How does a binder grip a surface where opposite charges sit near aromatic and aliphatic side chains? Covering a charged group strips away its water, so the binder has to repay that cost while also fitting the nonpolar surface nearby. This is the problem posed by a site on an isochorismatase family protein from Veillonella, and the binder is a nanobody (VHH). Every structure and binding outcome here is computed, not measured.

The target, possibly a single domain of the protein: MNKKGNIMAQALIVIDIQEGLVKENPYNAKNFISNTKAIIQHFRDQNIEVIFIRHSEDEGLLATGSDNWQVYHELKPQENEKIWRNRFAQLKTTNEMLSIN

The starting nanobody: QVQLVESGGGLVQPGGSLRLSCAASGFTSSPESMGWYRQAPGKQRELVARFISSGTTTYADSVKGRFTISGDNAKNTVYLQMNSLKPEDTAVYYCNALAPVGGTTELLKDYWGQGTQVTVSS

The predicted pose of the binder on its target:
């Protein structure tokens, strides 16, 4: 069945919320992280896919594979949740969450 | 299921050589890049060498002139020839592939091998 009787929400995209970026501004991050966790849980409870995007560099703070590059641990990315990077130019902010279809 | 299978690590004396291999399988689309990262104890993982499908290569400054990355696109395999090895090259070496996901070319996923230890010791 490729069509269904109910319209389901798309995916929640969580962009650039990474260990190194949170550590750079921990005070301003507290409320943002708390709100982000609640939104992620809300979408998980509705069985709507959550996808994480990591900004990735060859070297520096967000060097690919480094501890600082990882999705921020309090967001608790699940084993079945995707963690990708964007081919586009880097998004300007670490606090964007987008619903896409 | 994507697999990156590494081989060729080991113990070698300073000035010696090793050749690492990484065979990739299970990709539905060809990787955008393949390459090698390394991580020494207490340090961040760093790029060593990267090969993109067009043939362009990138090297860390610390390995230029000593290491050579090459690839076999028909086999989705990359190699790292490591010559004139130094104690500071001691690290776990990880194969990495960056490949498109889903039905879009706009999103990419990093795939990693399990790592192979290279130890350069007198």

Numbering is sequential along each chain and follows no antibody scheme. In the starting model, the binder's CDR3 runs beside a target strand, with E106 and L108 making backbone hydrogen bonds to target R87 and R85. Binder V101, L107 and K109 lie against target W84. Salt bridges join binder E32 to target R87, binder R50 to target D58, and binder D110 to target R85, while the framework meets target D58 and the T64 to S66 loop. Each design is built from the best so far, the incumbent, and compared with it.

Design 1. Compare the variant carrying R50→Y, V101→L and K109→M with the incumbent: which is predicted to bind the target more tightly?

Result: The incumbent, by a wide predicted margin. Tyrosine cannot replace the salt bridge from CDR2 residue R50 to target D58, and both CDR3 swaps alter side chains resting on target W84. The variant has no reliable modelled pose. Losing the charge is a plausible cause, but the swaps cannot be judged separately.

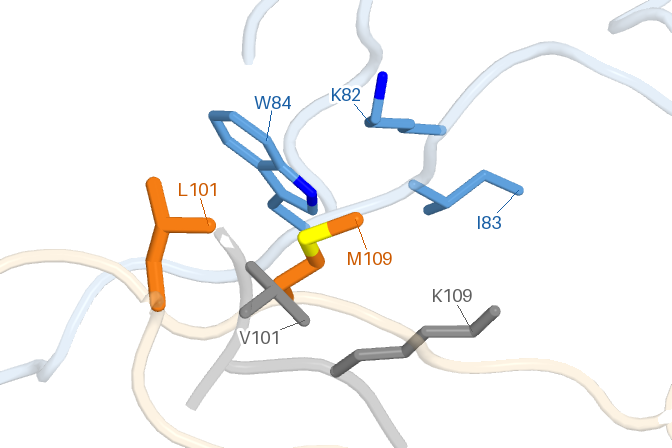
Binder swaps K109→M and V101→L beside target K82, I83 and W84, with old side chains gray, new ones orange and target residues blue. Each close-up shows one of several predicted models, with close polar atoms joined by dashes; the text goes by what most predictions agree on, which may be fewer bonds.

Design 2. What is the predicted binding outcome of T58→N?

Result: A predicted reduction, so the incumbent stays. Binder T58, in CDR2, has no steady contact with the target, and the asparagine variant cannot be placed with confidence. The contacts do not explain this loss.

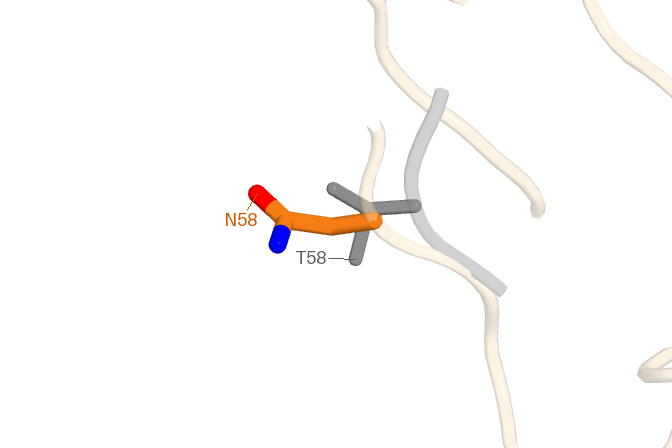
Binder swap T58→N, with no target residue close enough to draw.

Design 3. Is E106→R an upgrade?

Result: No, more of a sidegrade in predicted binding, and it is not kept. Both residues make the backbone hydrogen bond from CDR3 to target R87, while packing shifts from target F88 to N86. Tolerance of a charge reversal suggests that this position works mainly through its backbone.

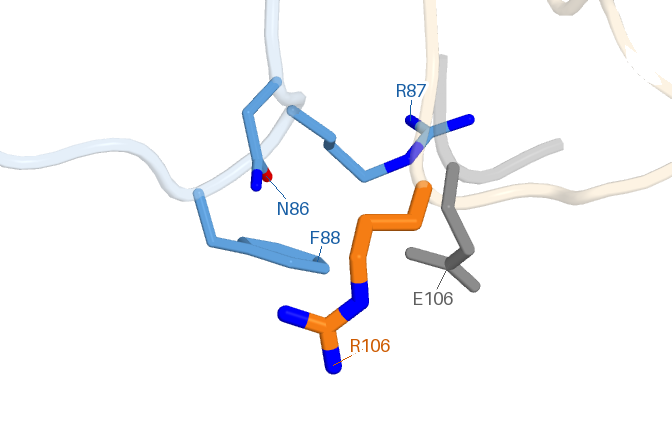
Binder swap E106→R beside target N86, R87 and F88.

Design 4. Does the L98→Q variant retain, exceed or fall short of the incumbent's binding?

Result: It is predicted to exceed it, and becomes the incumbent. Leucine at this CDR3 position only rests against target R85. Glutamine keeps that contact and adds a hydrogen bond, probably a better match for arginine's polar tip. Elsewhere, binder L107 gains contact with target N86, and binder L108 with R85. In exchange, binder E32 stops packing against target R87, binder T105 loses its backbone hydrogen bond to that arginine, and binder E106 leaves target F88.

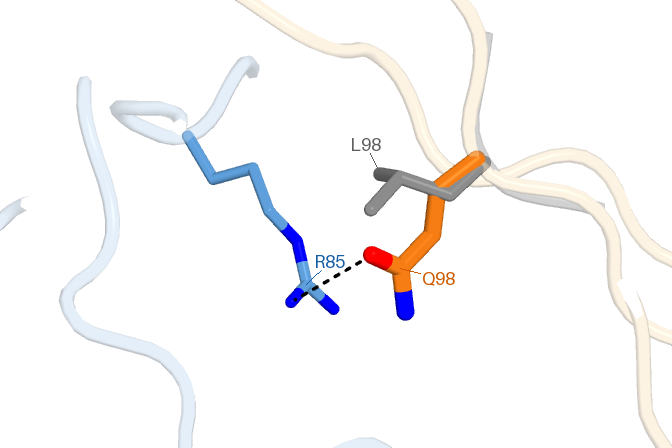
Binder swap L98→Q beside target R85.

Design 5. What happens to binding when the binder carries D110→Y?

Result: Predicted binding deteriorates sharply, and the swap is dropped. D110, in CDR3, forms a salt bridge with target R85. Tyrosine removes the negative charge and adds a large ring, either of which could explain why no dependable pose emerges.

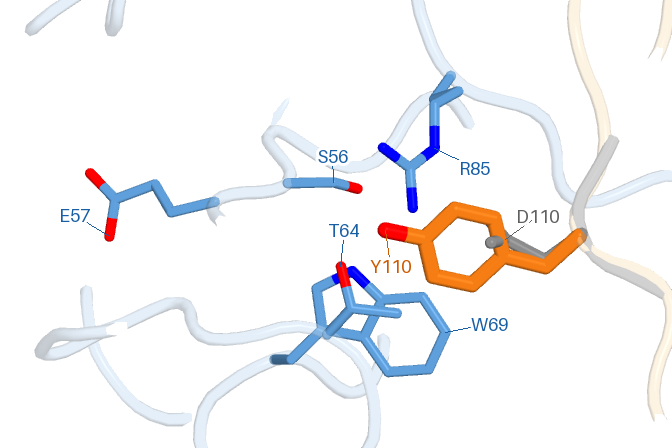
Binder swap D110→Y laid onto the earlier pose, near target T64, W69 and R85.

Design 6. Is T105→K expected to be affinity-enhancing or affinity-reducing?

Result: Expected to be strongly reducing, so T105 stays. In the incumbent this CDR3 threonine only grazes target R87, and with lysine the binder's placement becomes uncertain. A positive charge beside the arginine may be repelled, though so light a contact offers little evidence.

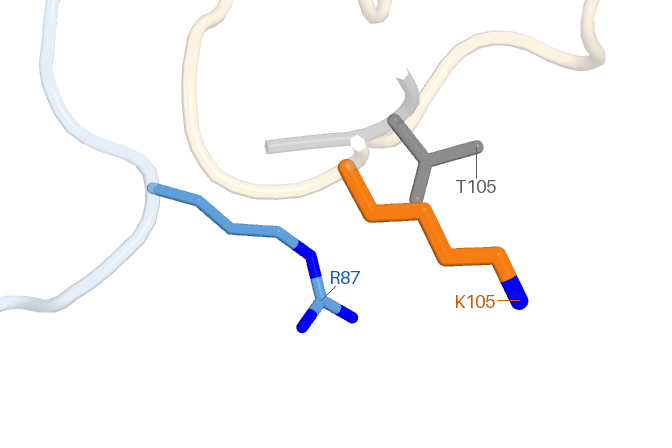
Binder swap T105→K beside target R87.

Design 7. Compare the E32→W variant with the incumbent: which is predicted to bind more tightly?

Result: The incumbent is predicted to bind far more tightly. E32, in CDR1, pairs its carboxylate with target R87. Tryptophan can stack on arginine in principle, but this variant yields no convincing complex. The position appears better served by an acid than by a bulky neutral ring.

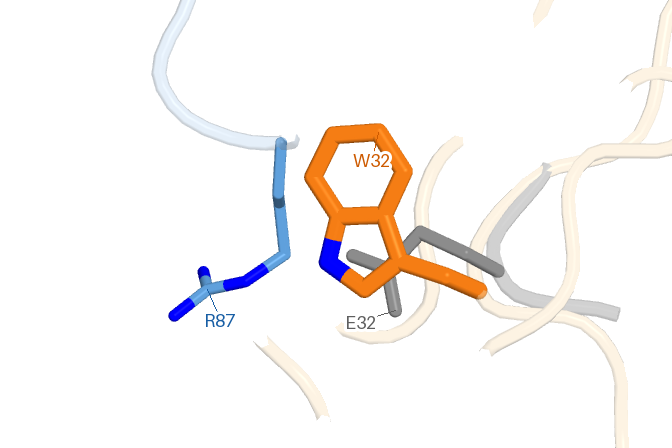
Binder swap E32→W beside target R87.

Design 8. What is the binding outcome of Q98→M, L107→S and K109→Q together?

Result: A large predicted reduction, and none is kept. Methionine lacks the amide with which Q98 bonds to target R85. Serine offers much less surface than L107 presents to target W84 and N86, and glutamine replaces another neighbor of W84. With no trustworthy pose and all these changes made at once, the blame cannot be divided.

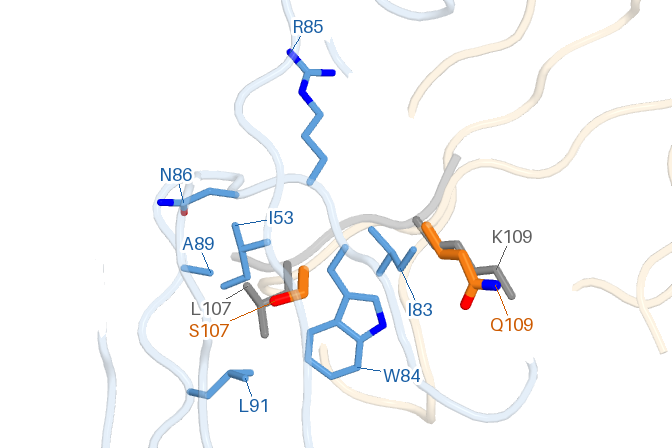
Binder swaps L107→S and K109→Q near target I53, W84, R85 and N86.

Design 9. Is the combination of T56→S, Q98→L and D110→E an upgrade?

Result: No, a predicted downgrade, so the incumbent stands. Binder T56, in CDR2, has no persistent target contact. Returning to leucine at 98 gives up the hydrogen bond to target R85, and glutamate lengthens the acid paired with that same arginine. Design 4 makes the leucine a suspect, but the variant's pose is too uncertain to confirm it.

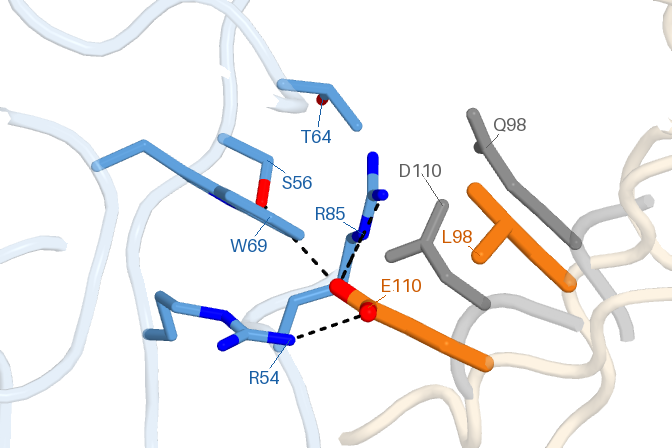
Binder swaps D110→E and Q98→L near target R54, S56, W69 and R85.

Design 10. Does the variant with R50→K, E106→D and L107→F retain, exceed or fall short of the incumbent's binding?

Result: It exceeds it in the prediction, and all three swaps carry forward. K50 preserves the salt bridge to target D58, and D106 preserves the backbone bond to target R87. F107 keeps leucine's contacts with target W84 and N86 and also reaches target I53, while binder E32 again packs against R87. The ring's wider nonpolar coverage is an attractive explanation, although no design isolates it.

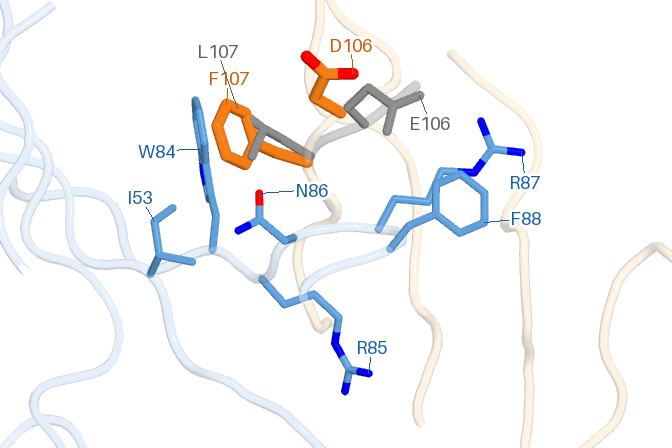
Binder swaps L107→F and E106→D near target I53, W84, N86 and R87.

Design 11. What happens to binding when the binder carries D110→P?

Result: Predicted binding deteriorates greatly, and D110 stays. Proline cannot form aspartate's salt bridge with target R85, and the variant has no credible pose. Proline also restricts the backbone and lacks an amide hydrogen, so a distorted CDR3 may add to the cost.

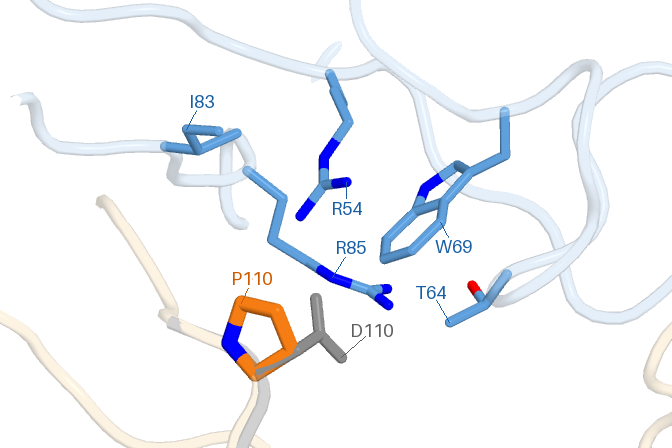
Binder swap D110→P laid onto the earlier pose, near target R54, W69 and R85.

Design 12. Is V101→Y expected to enhance or reduce affinity?

Result: Expected to reduce it greatly, so valine remains. Tyrosine keeps this CDR3 position against target W84 and extends to target K82, and binder T104 also comes to rest on W84. These added contacts do not explain the loss, but they show that touching more of the target need not improve a design.

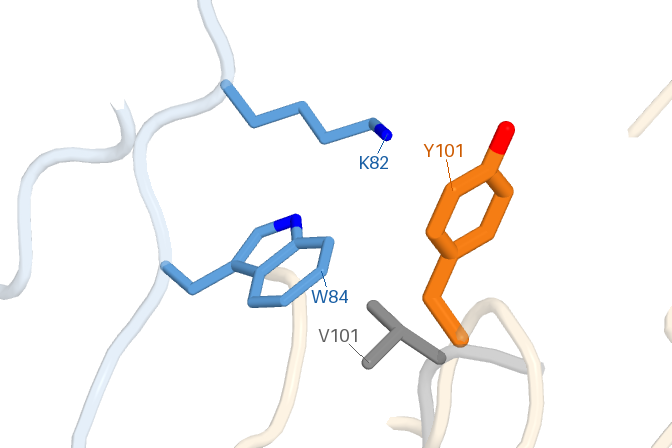
Binder swap V101→Y beside target K82 and W84.

Design 13. Compare the variant carrying K50→R, T58→G and T105→P with the incumbent: which is predicted to bind more tightly?

Result: The incumbent, and the predicted gap is large. Binder K50 pairs with target D58, while binder T58 and T105 only brush target D58 and R87, respectively. The variant cannot be positioned reliably. Since arginine at 50 makes the same salt bridge in earlier designs, suspicion leans toward glycine and proline, which change backbone flexibility, but no swap is isolated.

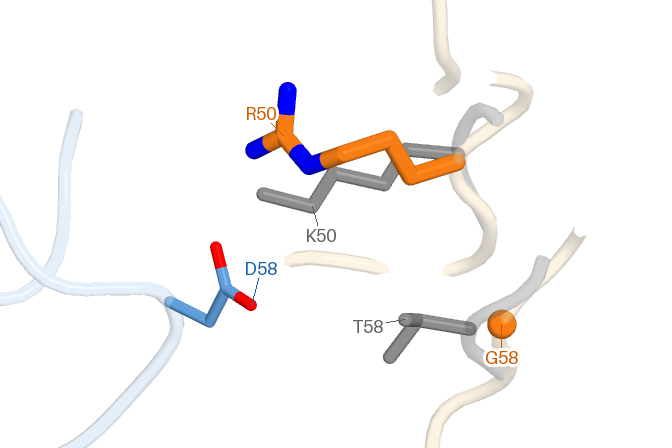
Binder swaps K50→R and T58→G laid onto the earlier pose, beside target D58.

Design 14. What is the binding outcome of E32→D?

Result: A predicted improvement, making this the incumbent. Aspartate keeps the salt bridge to target R87 while giving up glutamate's packing against it. The shorter acid may hold the charge in a better position, or have less flexibility to lose on binding.

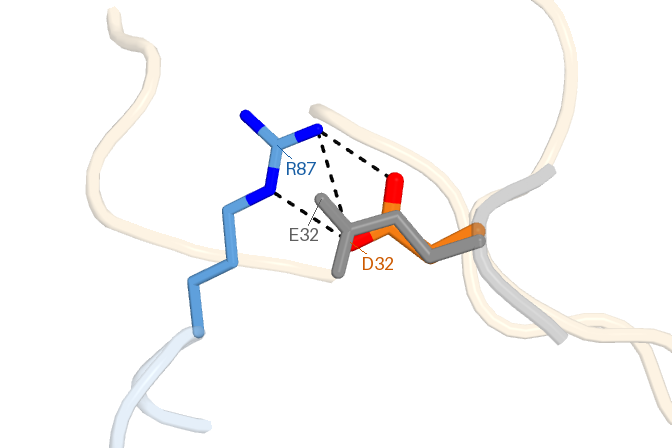
Binder swap E32→D beside target R87.

Design 15. Is the combination of D32→E, Q98→E and F107→V an upgrade?

Result: No, a severe predicted downgrade, and it is discarded. It undoes the preceding gain at target R87, puts a charge where neutral Q98 bonds to target R85, and shrinks the side chain spanning target I53, W84 and N86. No clear pose emerges. An extra acid near R85 does not rescue this combination, though its own effect is unknown.

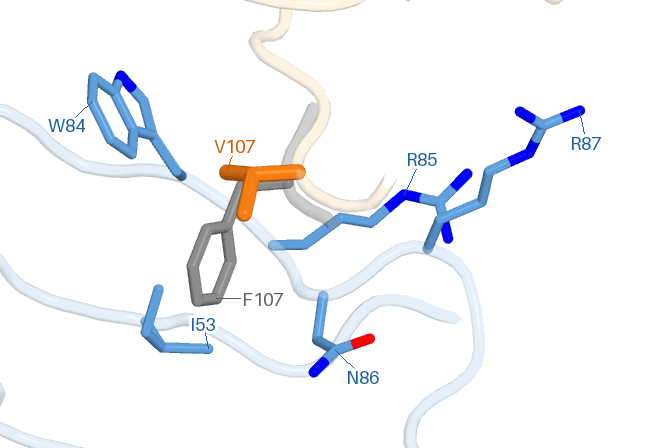
Binder swap F107→V near target I53, W84 and N86.

Design 16. Does the P100→G variant retain, exceed or fall short of the incumbent's binding?

Result: It is predicted to fall short, so proline stays. Either residue makes only glancing contact with target R87, leaving the loss unexplained by contacts. Proline may help hold CDR3 in shape where glycine would loosen it.

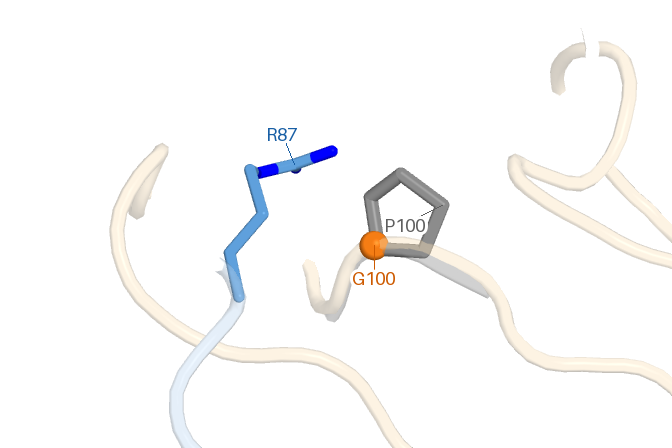
Binder swap P100→G beside target R87.

Design 17. What happens to binding when the binder, now with D32, carries V101→Y?

Result: Predicted binding deteriorates, and the swap is set aside. As in design 12, tyrosine adds target K82 to valine's contact with W84, and binder T104 meets W84 too. This time framework Q44 also loses contact with target S66. Both results suggest that the compact valine fits better, perhaps because the ring shifts how the binder sits.

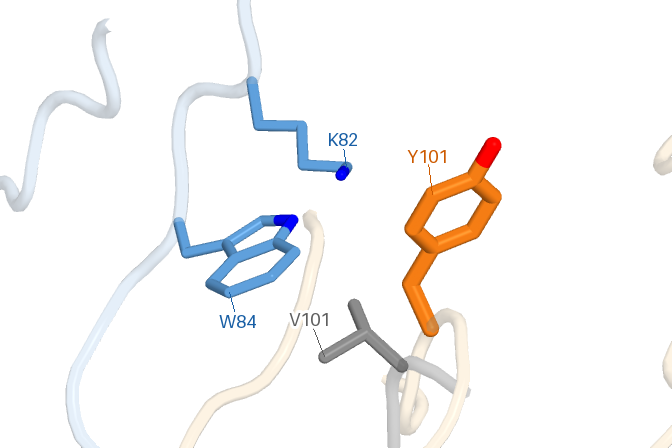
Binder swap V101→Y beside target K82 and W84.

Design 18. Is D110→E expected to be affinity-enhancing or affinity-reducing?

Result: Expected to be reducing, so the incumbent holds. D110 now lies against target W69 as well as pairing with R85. Glutamate still touches both, but its salt bridge goes to target R54, and it hydrogen bonds to target S56. The extra methylene seems to carry the charge away from R85, and the new partners apparently do not compensate.

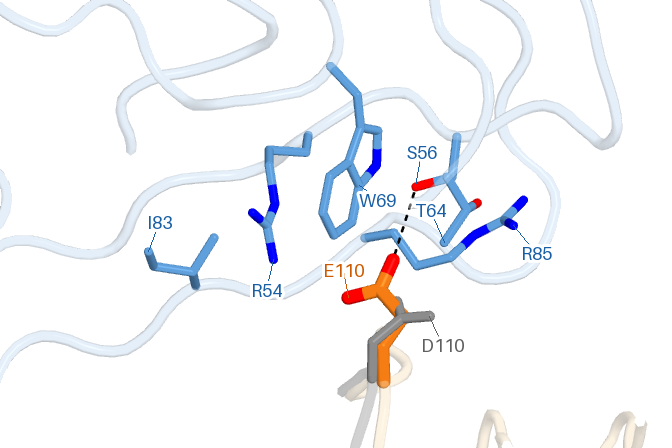
Binder swap D110→E near target R54, S56, W69 and R85.

Design 19. Compare the D110→N variant with the incumbent: which is predicted to bind more tightly?

Result: The incumbent, by a large predicted margin. Asparagine is close in size and shape to the aspartate that sits against target W69, but it is neutral and cannot form the salt bridge to target R85. The variant has no secure pose. This is the clearest sign that the charge itself matters at 110.

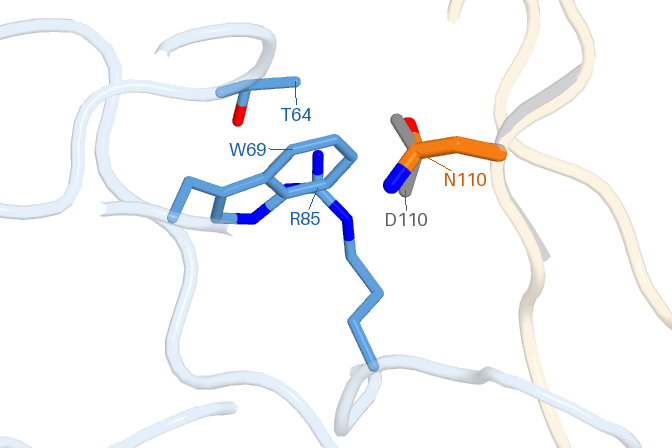
Binder swap D110→N laid onto the earlier pose, near target T64, W69 and R85.

The best overall is design 14, which carries E32→D, R50→K, L98→Q, E106→D and L107→F. Its predicted binding is far better than that of the starting nanobody, and its interface is modelled with moderate confidence.

The final nanobody: QVQLVESGGGLVQPGGSLRLSCAASGFTSSPDSMGWYRQAPGKQRELVAKFISSGTTTYADSVKGRFTISGDNAKNTVYLQMNSLKPEDTAVYYCNAQAPVGGTTDFLKDYWGQGTQVTVSS

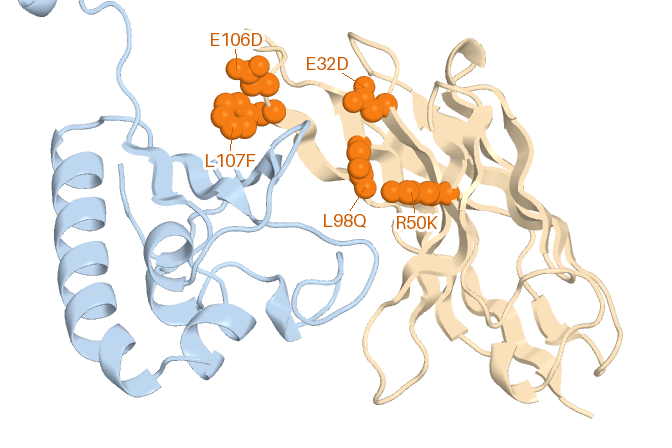
The whole final complex, with the target pale blue, the binder pale orange and side chains that differ from the start as orange spheres.

The predictions favor a binder that meets this target's arginines with short acids: aspartate at 110 for target R85 and at 32 for target R87. Glutamine at 98 gives R85 a further polar partner, and a positive side chain at 50 pairs with target D58. Around target W84, the favored design has compact V101, K109 and F107, whose ring also reaches target I53, though the evidence at 50, 107 and 109 comes only from combined swaps. Backbone hydrogen bonds from binder 105, 106 and 108 hold CDR3 along target R85 to R87, with latitude in the side chain at 106. Framework Y37, Q44, R45, L47 and W112 complete the modelled interface but are untested.

The predictions disfavor neutralizing or lengthening binder D110, placing a bulky aromatic at 32 or 101, and putting lysine at 105 beside target R87. They also favor keeping binder T58 and P100, which hardly contact the target yet lose predicted binding when swapped.